# Tuning a helical minibinder against a bacterial surface-adhesin protein E-like domain

A tyrosine on one of the target's strands meets the starting binder's third helix, amid nonpolar side chains bordered by lysines and arginines. The target is a bacterial surface-adhesin protein E-like domain-containing protein, and the binder has 70 residues. Nothing here has been made or assayed: all structures and binding effects are computed.

Target sequence: MLKYMVPVMFSTLLFCNAAWAEWILVGGTHKYDGYVDVATVGPTGKTVTLWTLKDFKVDRQIPQGTYRSVRIKKQIDCLAHKSRPLQTKYYATQMGKGRPLQSGKGTREWSRVTPGSDGEAELKIACKNV

Starting binder: LHELLQQLQQELQYLSDNFNNNDDDKKSKEKKKKKKKLAKKVKAVAAAAGDDDEDERLFAYSMLQEIKQQ

Predicted structure:
Amino acid sequence: MLKYMVPVMFSTLLFCNAAWAEWILVGGTHKYDGYVDVATVGPTGKTVTLWTLKDFKVDRQIPQGTYRSVRIKKQIDCLAHKSRPLQTKYYATQMGKGRPLQSGKGTREWSRVTPGSDGEAELKIACKNV
Amino acid sequence: LHELLQQLQQELQYLSDNFNNNDDDKKSKEKKKKKKKLAKKVKAVAAAAGDDDEDERLFAYSMLQEIKQQ
Repeated sequence: MLKYMVPVMFSTLLFCNAAWAEWILVGGTHKYDGYVDVATVGPTGKTVTLWTLKDFKVDRQIPQGTYRSVRIKKQIDCLAHKSRPLQTKYYATQMGKGRPLQSGKGTREWSRVTPGSDGEAELKIACKNV
Repeated sequence: LHELLQQLQQELQYLSDNFNNNDDDKKSKEKKKKKKKLAKKVKAVAAAAGDDDEDERLFAYSMLQEIKQQ
């Protein structure tokens, strides 16, 4: 009966959905695993936006400190097969938890999505219903 | 690399601390020259980032935008 000697109430955790994320593994390299937050996929006019995540296998450095994961908000043009980053957030934690230690901006320029890349996996998810 | 980004961030801070926007023509031209040189260095770091280093490339891009705002 050791399982019942810790009176931990999980019911509060079940209702903690203010920052609910649904990270789905979609790719990666030897440096990171790549995810898409499928709860954030949304049409914006003729494009789609979503949050993506790189969960690094080792710590990385920026001047503001050591980070282990980064979230990147991307805009996808499903017809043109292009994407651009809109925001970045750098986290000291794995899986983009807590407060970011630094935020960055995206680009105004669009980039071609390379076949076989993480970007293509992200685009396929973003454009699934387009 | 991250060491290069730290050096470049320190150069940006020095430029912000030691040059004013309401100064004589000589100092204004010197600041513009230093901004261009710094922007070239940051662009080189961004160009050196590989396909799997999007996080470092985007950080360098944010620095370029900060340089333009001076």

That tyrosine is the target's Tyr90. Each variant is compared with the parent sequence, meaning the best design so far, and all substitutions are in the binder.

## 1. Q65H

Q65H is predicted to be neutral and is not kept. In helix 3, histidine rests against target Lys105 as glutamine does, but loses the hydrogen bond to the Gly106 backbone. That bond appears to contribute little.

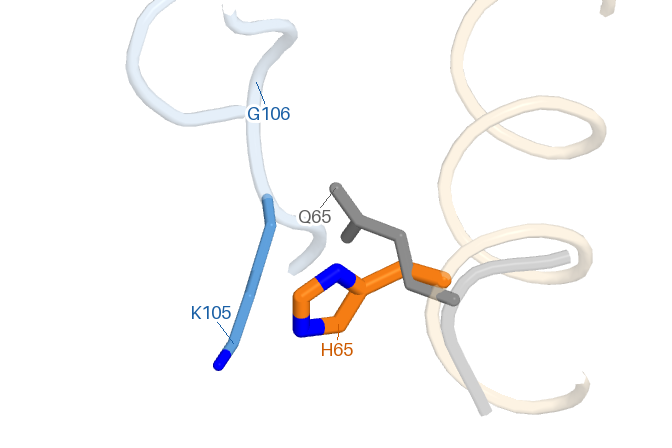
Q65H beside target Lys105 and Gly106, with the old side chain gray, the new one orange and target residues blue. Here and below, any dashes link polar atoms that lie close in one sampled model; only those that persist from model to model count as bonds in the text.

## 2. E56M

With E56M, predicted affinity increases, and the variant becomes the parent sequence. Glu56 in helix 3 forms a salt bridge with target Arg60, whereas methionine only grazes Arg60, Gln61, Ile62 and Tyr67. These contacts hardly explain the gain. Perhaps the charge is redundant, since binder Asp53 and Asp55 already pair with that arginine.

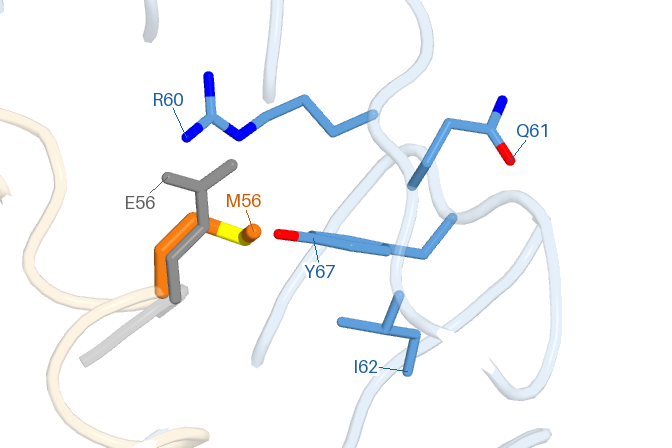
E56M with target Arg60, Gln61, Ile62 and Tyr67.

## 3. K34M/F59Y

K34M/F59Y outperforms the parent sequence in silico and is carried forward. Tyr59 in helix 3 preserves phenylalanine's packing against target Ile62, Pro63, Gln64 and Tyr90, along with the backbone hydrogen bond to Tyr90. It adds a hydrogen bond to Gln64, while binder Gln65 loses its bond to target Gly106. The new hydroxyl plausibly helps, but Met34 in helix 2, despite having no persistent target contact, could also contribute.

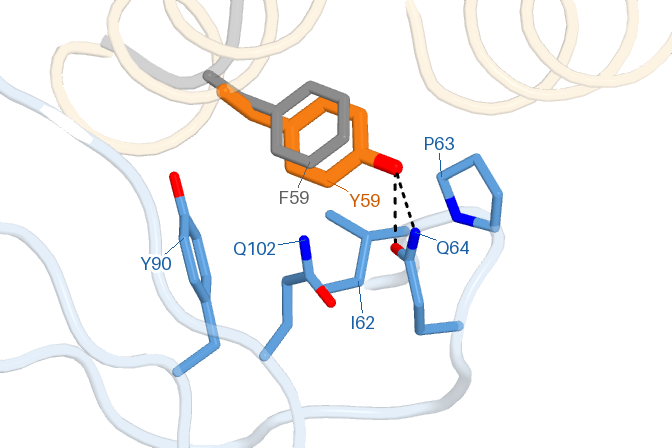
F59Y among target Ile62, Pro63, Gln64, Tyr90 and Gln102.

## 4. H2F

H2F leaves predicted binding essentially unchanged, so histidine stays. At the start of helix 1, phenylalanine extends the contact with target Gln61 to Ile62 and Pro63. Extra nonpolar contact here evidently adds little.

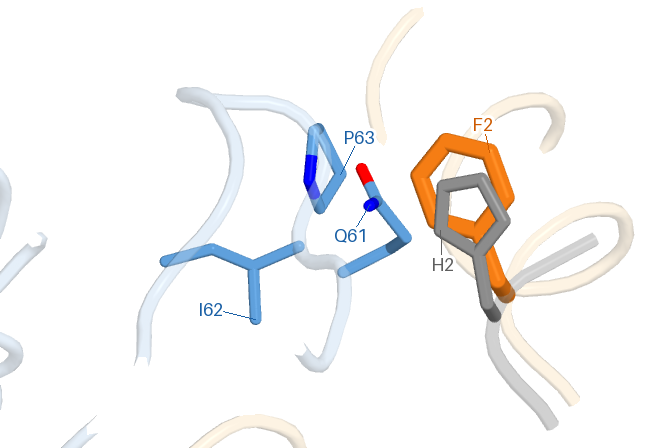
H2F near target Gln61, Ile62 and Pro63.

## 5. L5K/D52E

L5K/D52E is predicted to be strongly deleterious and is dropped. No reliable pose emerges, so only the parent's contacts offer clues. Leu5 in helix 1 lies against target Pro63, a nonpolar contact poorly suited to lysine. Asp52, in the loop before helix 3, touches target Thr29 and pairs with Lys31. Glutamate preserves its charge, making L5K the likelier suspect.

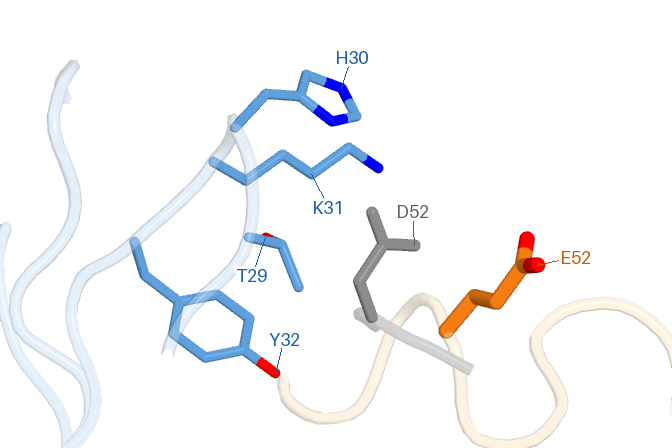
D52E overlaid on the parent pose, near target Thr29, Lys31 and Tyr32.

## 6. D55I/M56N

Predicted binding is weaker with D55I/M56N, which is discarded. Ile55 packs against target Lys54, Phe56, Tyr67, Val70 and Tyr90, but gives up aspartate's salt bridge to Arg60 and hydrogen bonds to Tyr67 and Tyr90. Asn56 loses the packing on target Tyr67 that methionine shows in this parent. The binder's loop also loses contacts with target Thr29 and Lys31. Either substitution could be responsible.

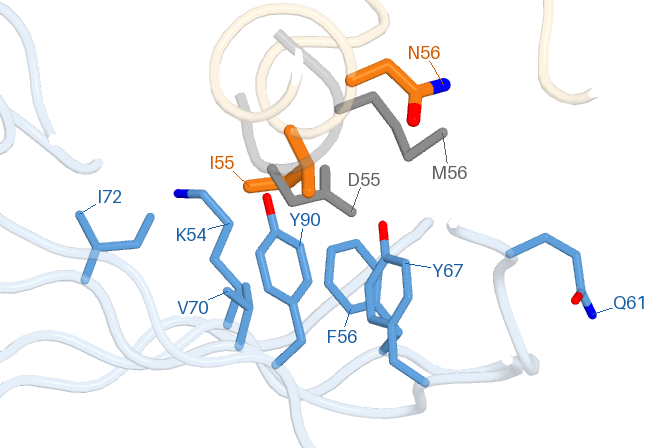
D55I/M56N with target Lys54, Phe56, Tyr67, Val70 and Tyr90.

## 7. D52S/L58Q/Y59L

D52S/L58Q/Y59L underperforms badly in silico and is not retained. The complex cannot be placed with confidence. Serine removes the charge that pairs with target Lys31, glutamine replaces a leucine seated on Ile72, Pro85 and Thr88, and leucine removes the aromatic ring beside Tyr90. Their separate costs are unknown.

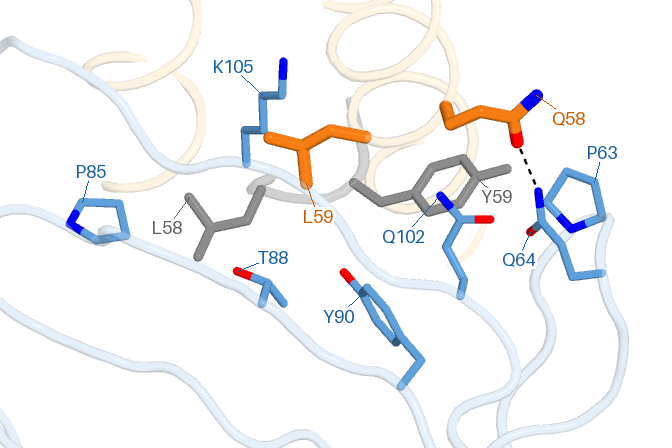
L58Q and Y59L near target Pro63, Gln64, Pro85, Thr88 and Tyr90.

## 8. Q6V/E54Q/Y59M

Predicted affinity decreases sharply with Q6V/E54Q/Y59M, so the parent sequence stands. Again there is no dependable pose. In the parent, Gln6 touches target Pro63, and Glu54 in helix 3 forms salt bridges with Lys54 and Lys74, which glutamine cannot. As in variant 7, the ring at binder position 59 is gone, suggesting that it matters.

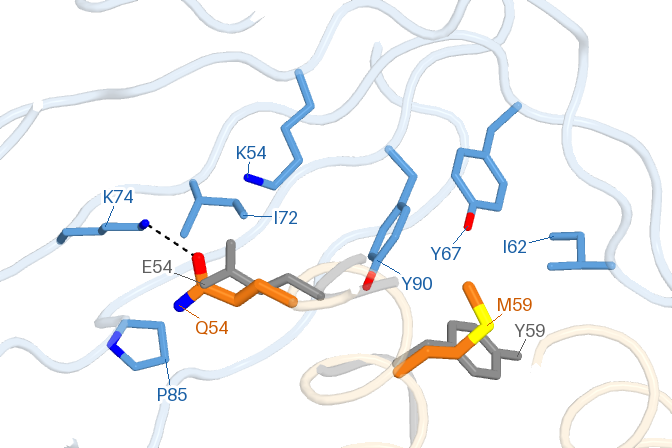
E54Q and Y59M with target Lys54, Ile62, Lys74 and Tyr90.

## 9. L5K/E54N

For L5K/E54N, predicted binding is much weaker, and the variant is set aside. Without a credible pose, both substitutions are suspect: Asn54 lacks the charge that pairs with target Lys54 and Lys74, and L5K again replaces the leucine against target Pro63.

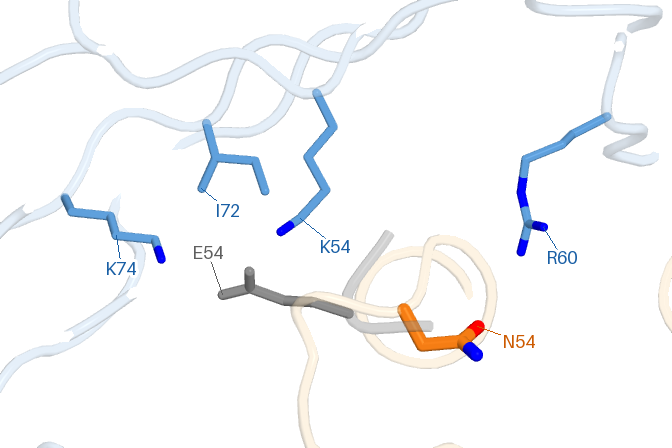
E54N overlaid on the parent pose, near target Lys54, Ile72 and Lys74.

## 10. H2Q/S62L

H2Q/S62L underperforms in silico and is dropped. Leu62 in helix 3 still touches target Gly104 but loses serine's hydrogen bond to the Lys105 backbone. Binder Gln2 and Gln65 gain bonds to the backbones of target Gln61 and Gly106, respectively. A small polar side chain may fit position 62 better, though that substitution is not tested alone.

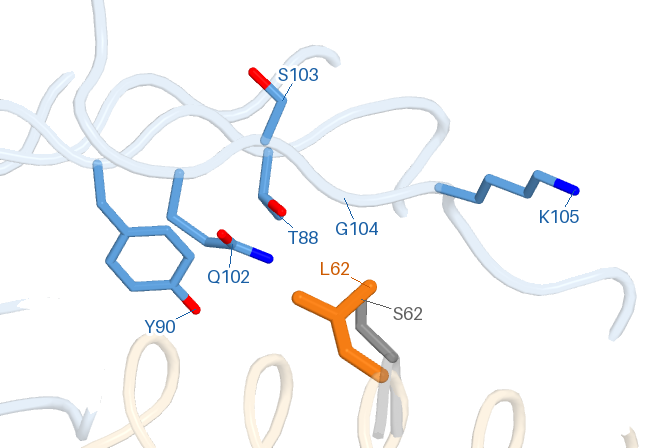
S62L beside target Thr88, Tyr90, Gly104 and Lys105.

## 11. Q6N/L58R

Q6N/L58R brings a large decrease in predicted affinity and is not kept. No convincing pose is found. Asparagine shortens a side chain that touches target Pro63. Arginine, probably the more disruptive change, puts a bulky cation where leucine meets Ile72, Pro85 and Thr88 on an already basic surface.

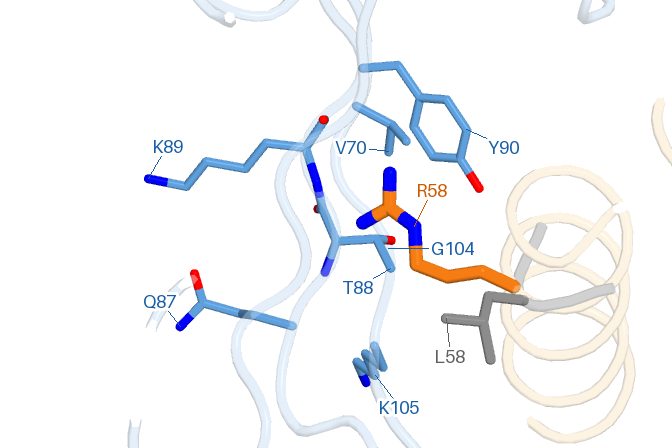
L58R overlaid on the parent pose, near target Val70, Thr88, Tyr90 and Lys105.

## 12. M56V/Q69D

M56V/Q69D is predicted to be beneficial and becomes the parent sequence. Val56 merely brushes target Arg60 and Tyr67, so methionine's packing seems dispensable. Near the end of helix 3, Gln69 has no lasting target contact, whereas Asp69 forms a salt bridge with Lys105. That pairing is an attractive explanation, although the substitutions arrive together.

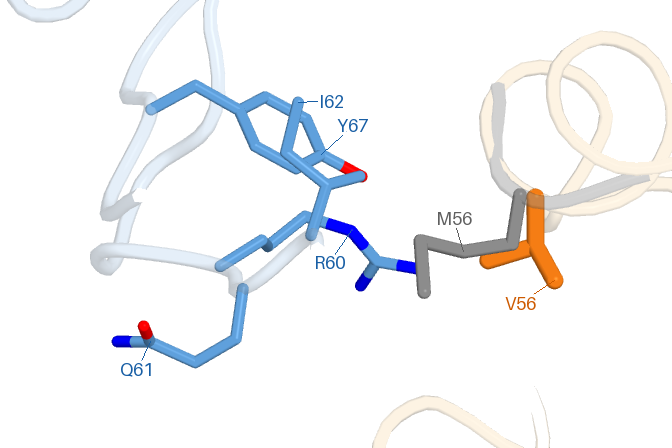
M56V with target Arg60, Gln61, Ile62 and Tyr67.

## 13. D52S/E54G/D55P

D52S/E54G/D55P falls far short of the parent sequence in silico and is discarded. The pose is unresolved. The substitutions remove the acids that pair with target Lys31, Lys54, Lys74 and Arg60, and glycine may also loosen the start of helix 3. No single change can be blamed.

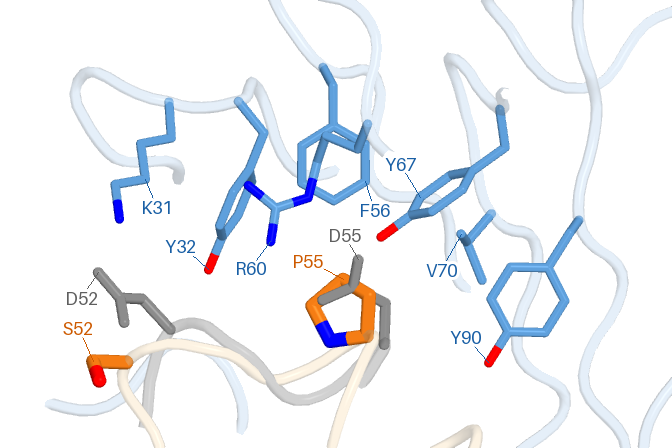
D52S and D55P near target Lys31, Phe56, Arg60, Tyr67 and Tyr90.

## 14. Q9L/E54N/E66D

Q9L/E54N/E66D is predicted to be neutral, so the parent sequence is retained. Leu9 touches target Pro63 as glutamine does. Asn54 loses the salt bridges to target Lys54 and Lys74 and the packing on Ile72, while Asp66 gains a salt bridge to Lys105, possibly compensating. E54N can therefore be tolerated, which points toward L5K in variant 9, although the backgrounds differ.

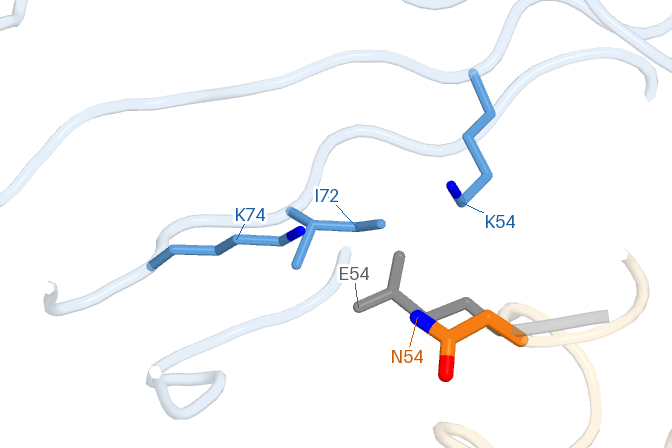
E54N beside target Lys54, Ile72 and Lys74.

## 15. H2E/D55P/L58A

Predicted binding is stronger with H2E/D55P/L58A, which is carried forward. Pro55 gives up the salt bridge to target Arg60 and the hydrogen bond to Tyr67, but packs against Lys54, Phe56, Tyr67 and Val70. Unlike Ile55, it keeps the backbone hydrogen bond to Tyr90, and proline often suits a helix's first turn. Glu2 now pairs with target Arg60. Ala58 retains only the Thr88 contact, while binder Tyr61 reaches target Pro85.

In the binder's loop, Asp52 releases target Thr29 and Lys31, and Asp51 bonds to Thr114. Binder Glu54 also comes near the like-charged target Glu122. Credit cannot be divided, but D55P is clearly acceptable in this setting, unlike the combination in variant 13.

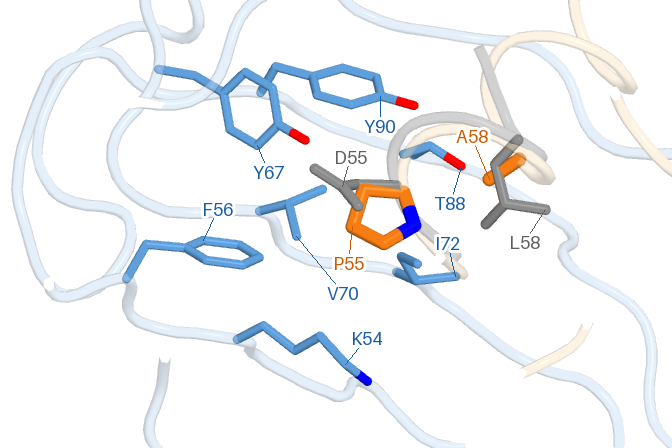
D55P and L58A among target Lys54, Phe56, Tyr67, Val70, Thr88 and Tyr90.

## 16. Q9W/K68Q

Q9W/K68Q is predicted to be deleterious and is not adopted. Trp9 touches target Pro63 without gaining new partners, and Gln68 removes a positive charge near target Arg108, which ought to help. However, binder Tyr61 loses its hydrogen bond to target Ser111, and binder Glu66 its contact with target Lys105. The direct contacts do not explain the decline; the bulky tryptophan may shift the fit.

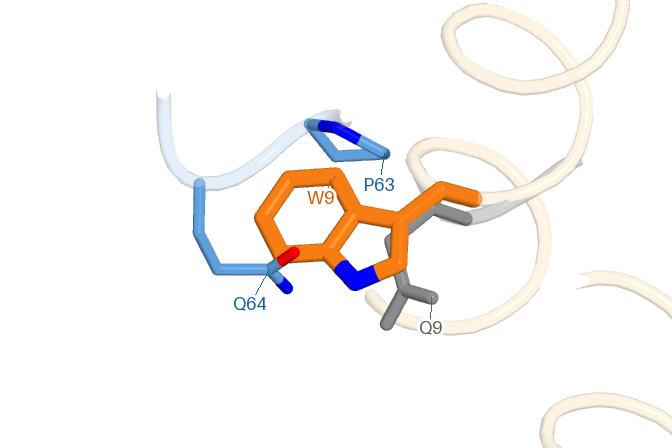
Q9W near target Pro63 and Gln64.

## What the predictions favor

The best design is variant 15, carrying H2E/K34M/D55P/E56V/L58A/F59Y/Q69D. It far outperforms the starting binder in silico, with a confidently modelled interface.

Final binder: LEELLQQLQQELQYLSDNFNNNDDDKKSKEKKKMKKKLAKKVKAVAAAAGDDDEPVRAYAYSMLQEIKDQ

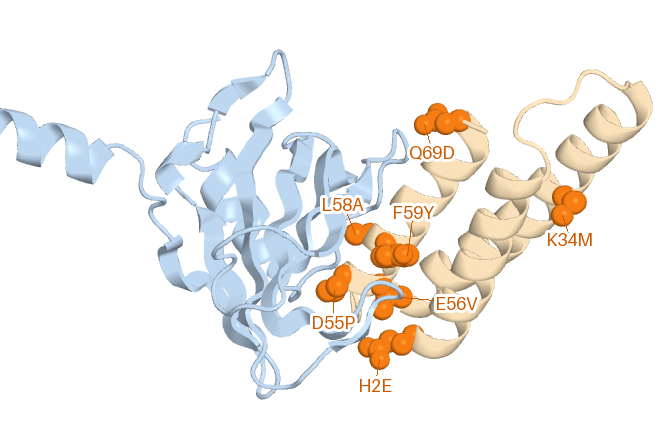
The final complex, with the target pale blue, the binder pale orange and side chains that differ from the start as orange spheres.

Helix 3 carries most of the interface. The predictions favor an aromatic residue at binder position 59, with tyrosine packing against target Ile62, Pro63 and Tyr90 and bonding to Gln64. Proline fits position 55 against target Phe56, Tyr67 and Val70, where retaining the backbone bond to Tyr90 seems valuable. Position 58 accepts leucine or alanine, position 56 suits methionine or valine, and serine at 62 can bond to the backbone of target Lys105.

Around this core, the favored design matches acids to the target's basic residues: binder Glu2 and Asp53 to Arg60, Glu54 to Lys54 and Lys74, and Asp69 to Lys105. Not every salt bridge is needed, as variants 2 and 14 show.

Although they appear only in combinations, the changes to avoid are lysine at binder position 5, glutamine or arginine at 58, a nonaromatic residue at 59, added bulk at 62, tryptophan at 9, and wholesale removal of the acids around the start of helix 3.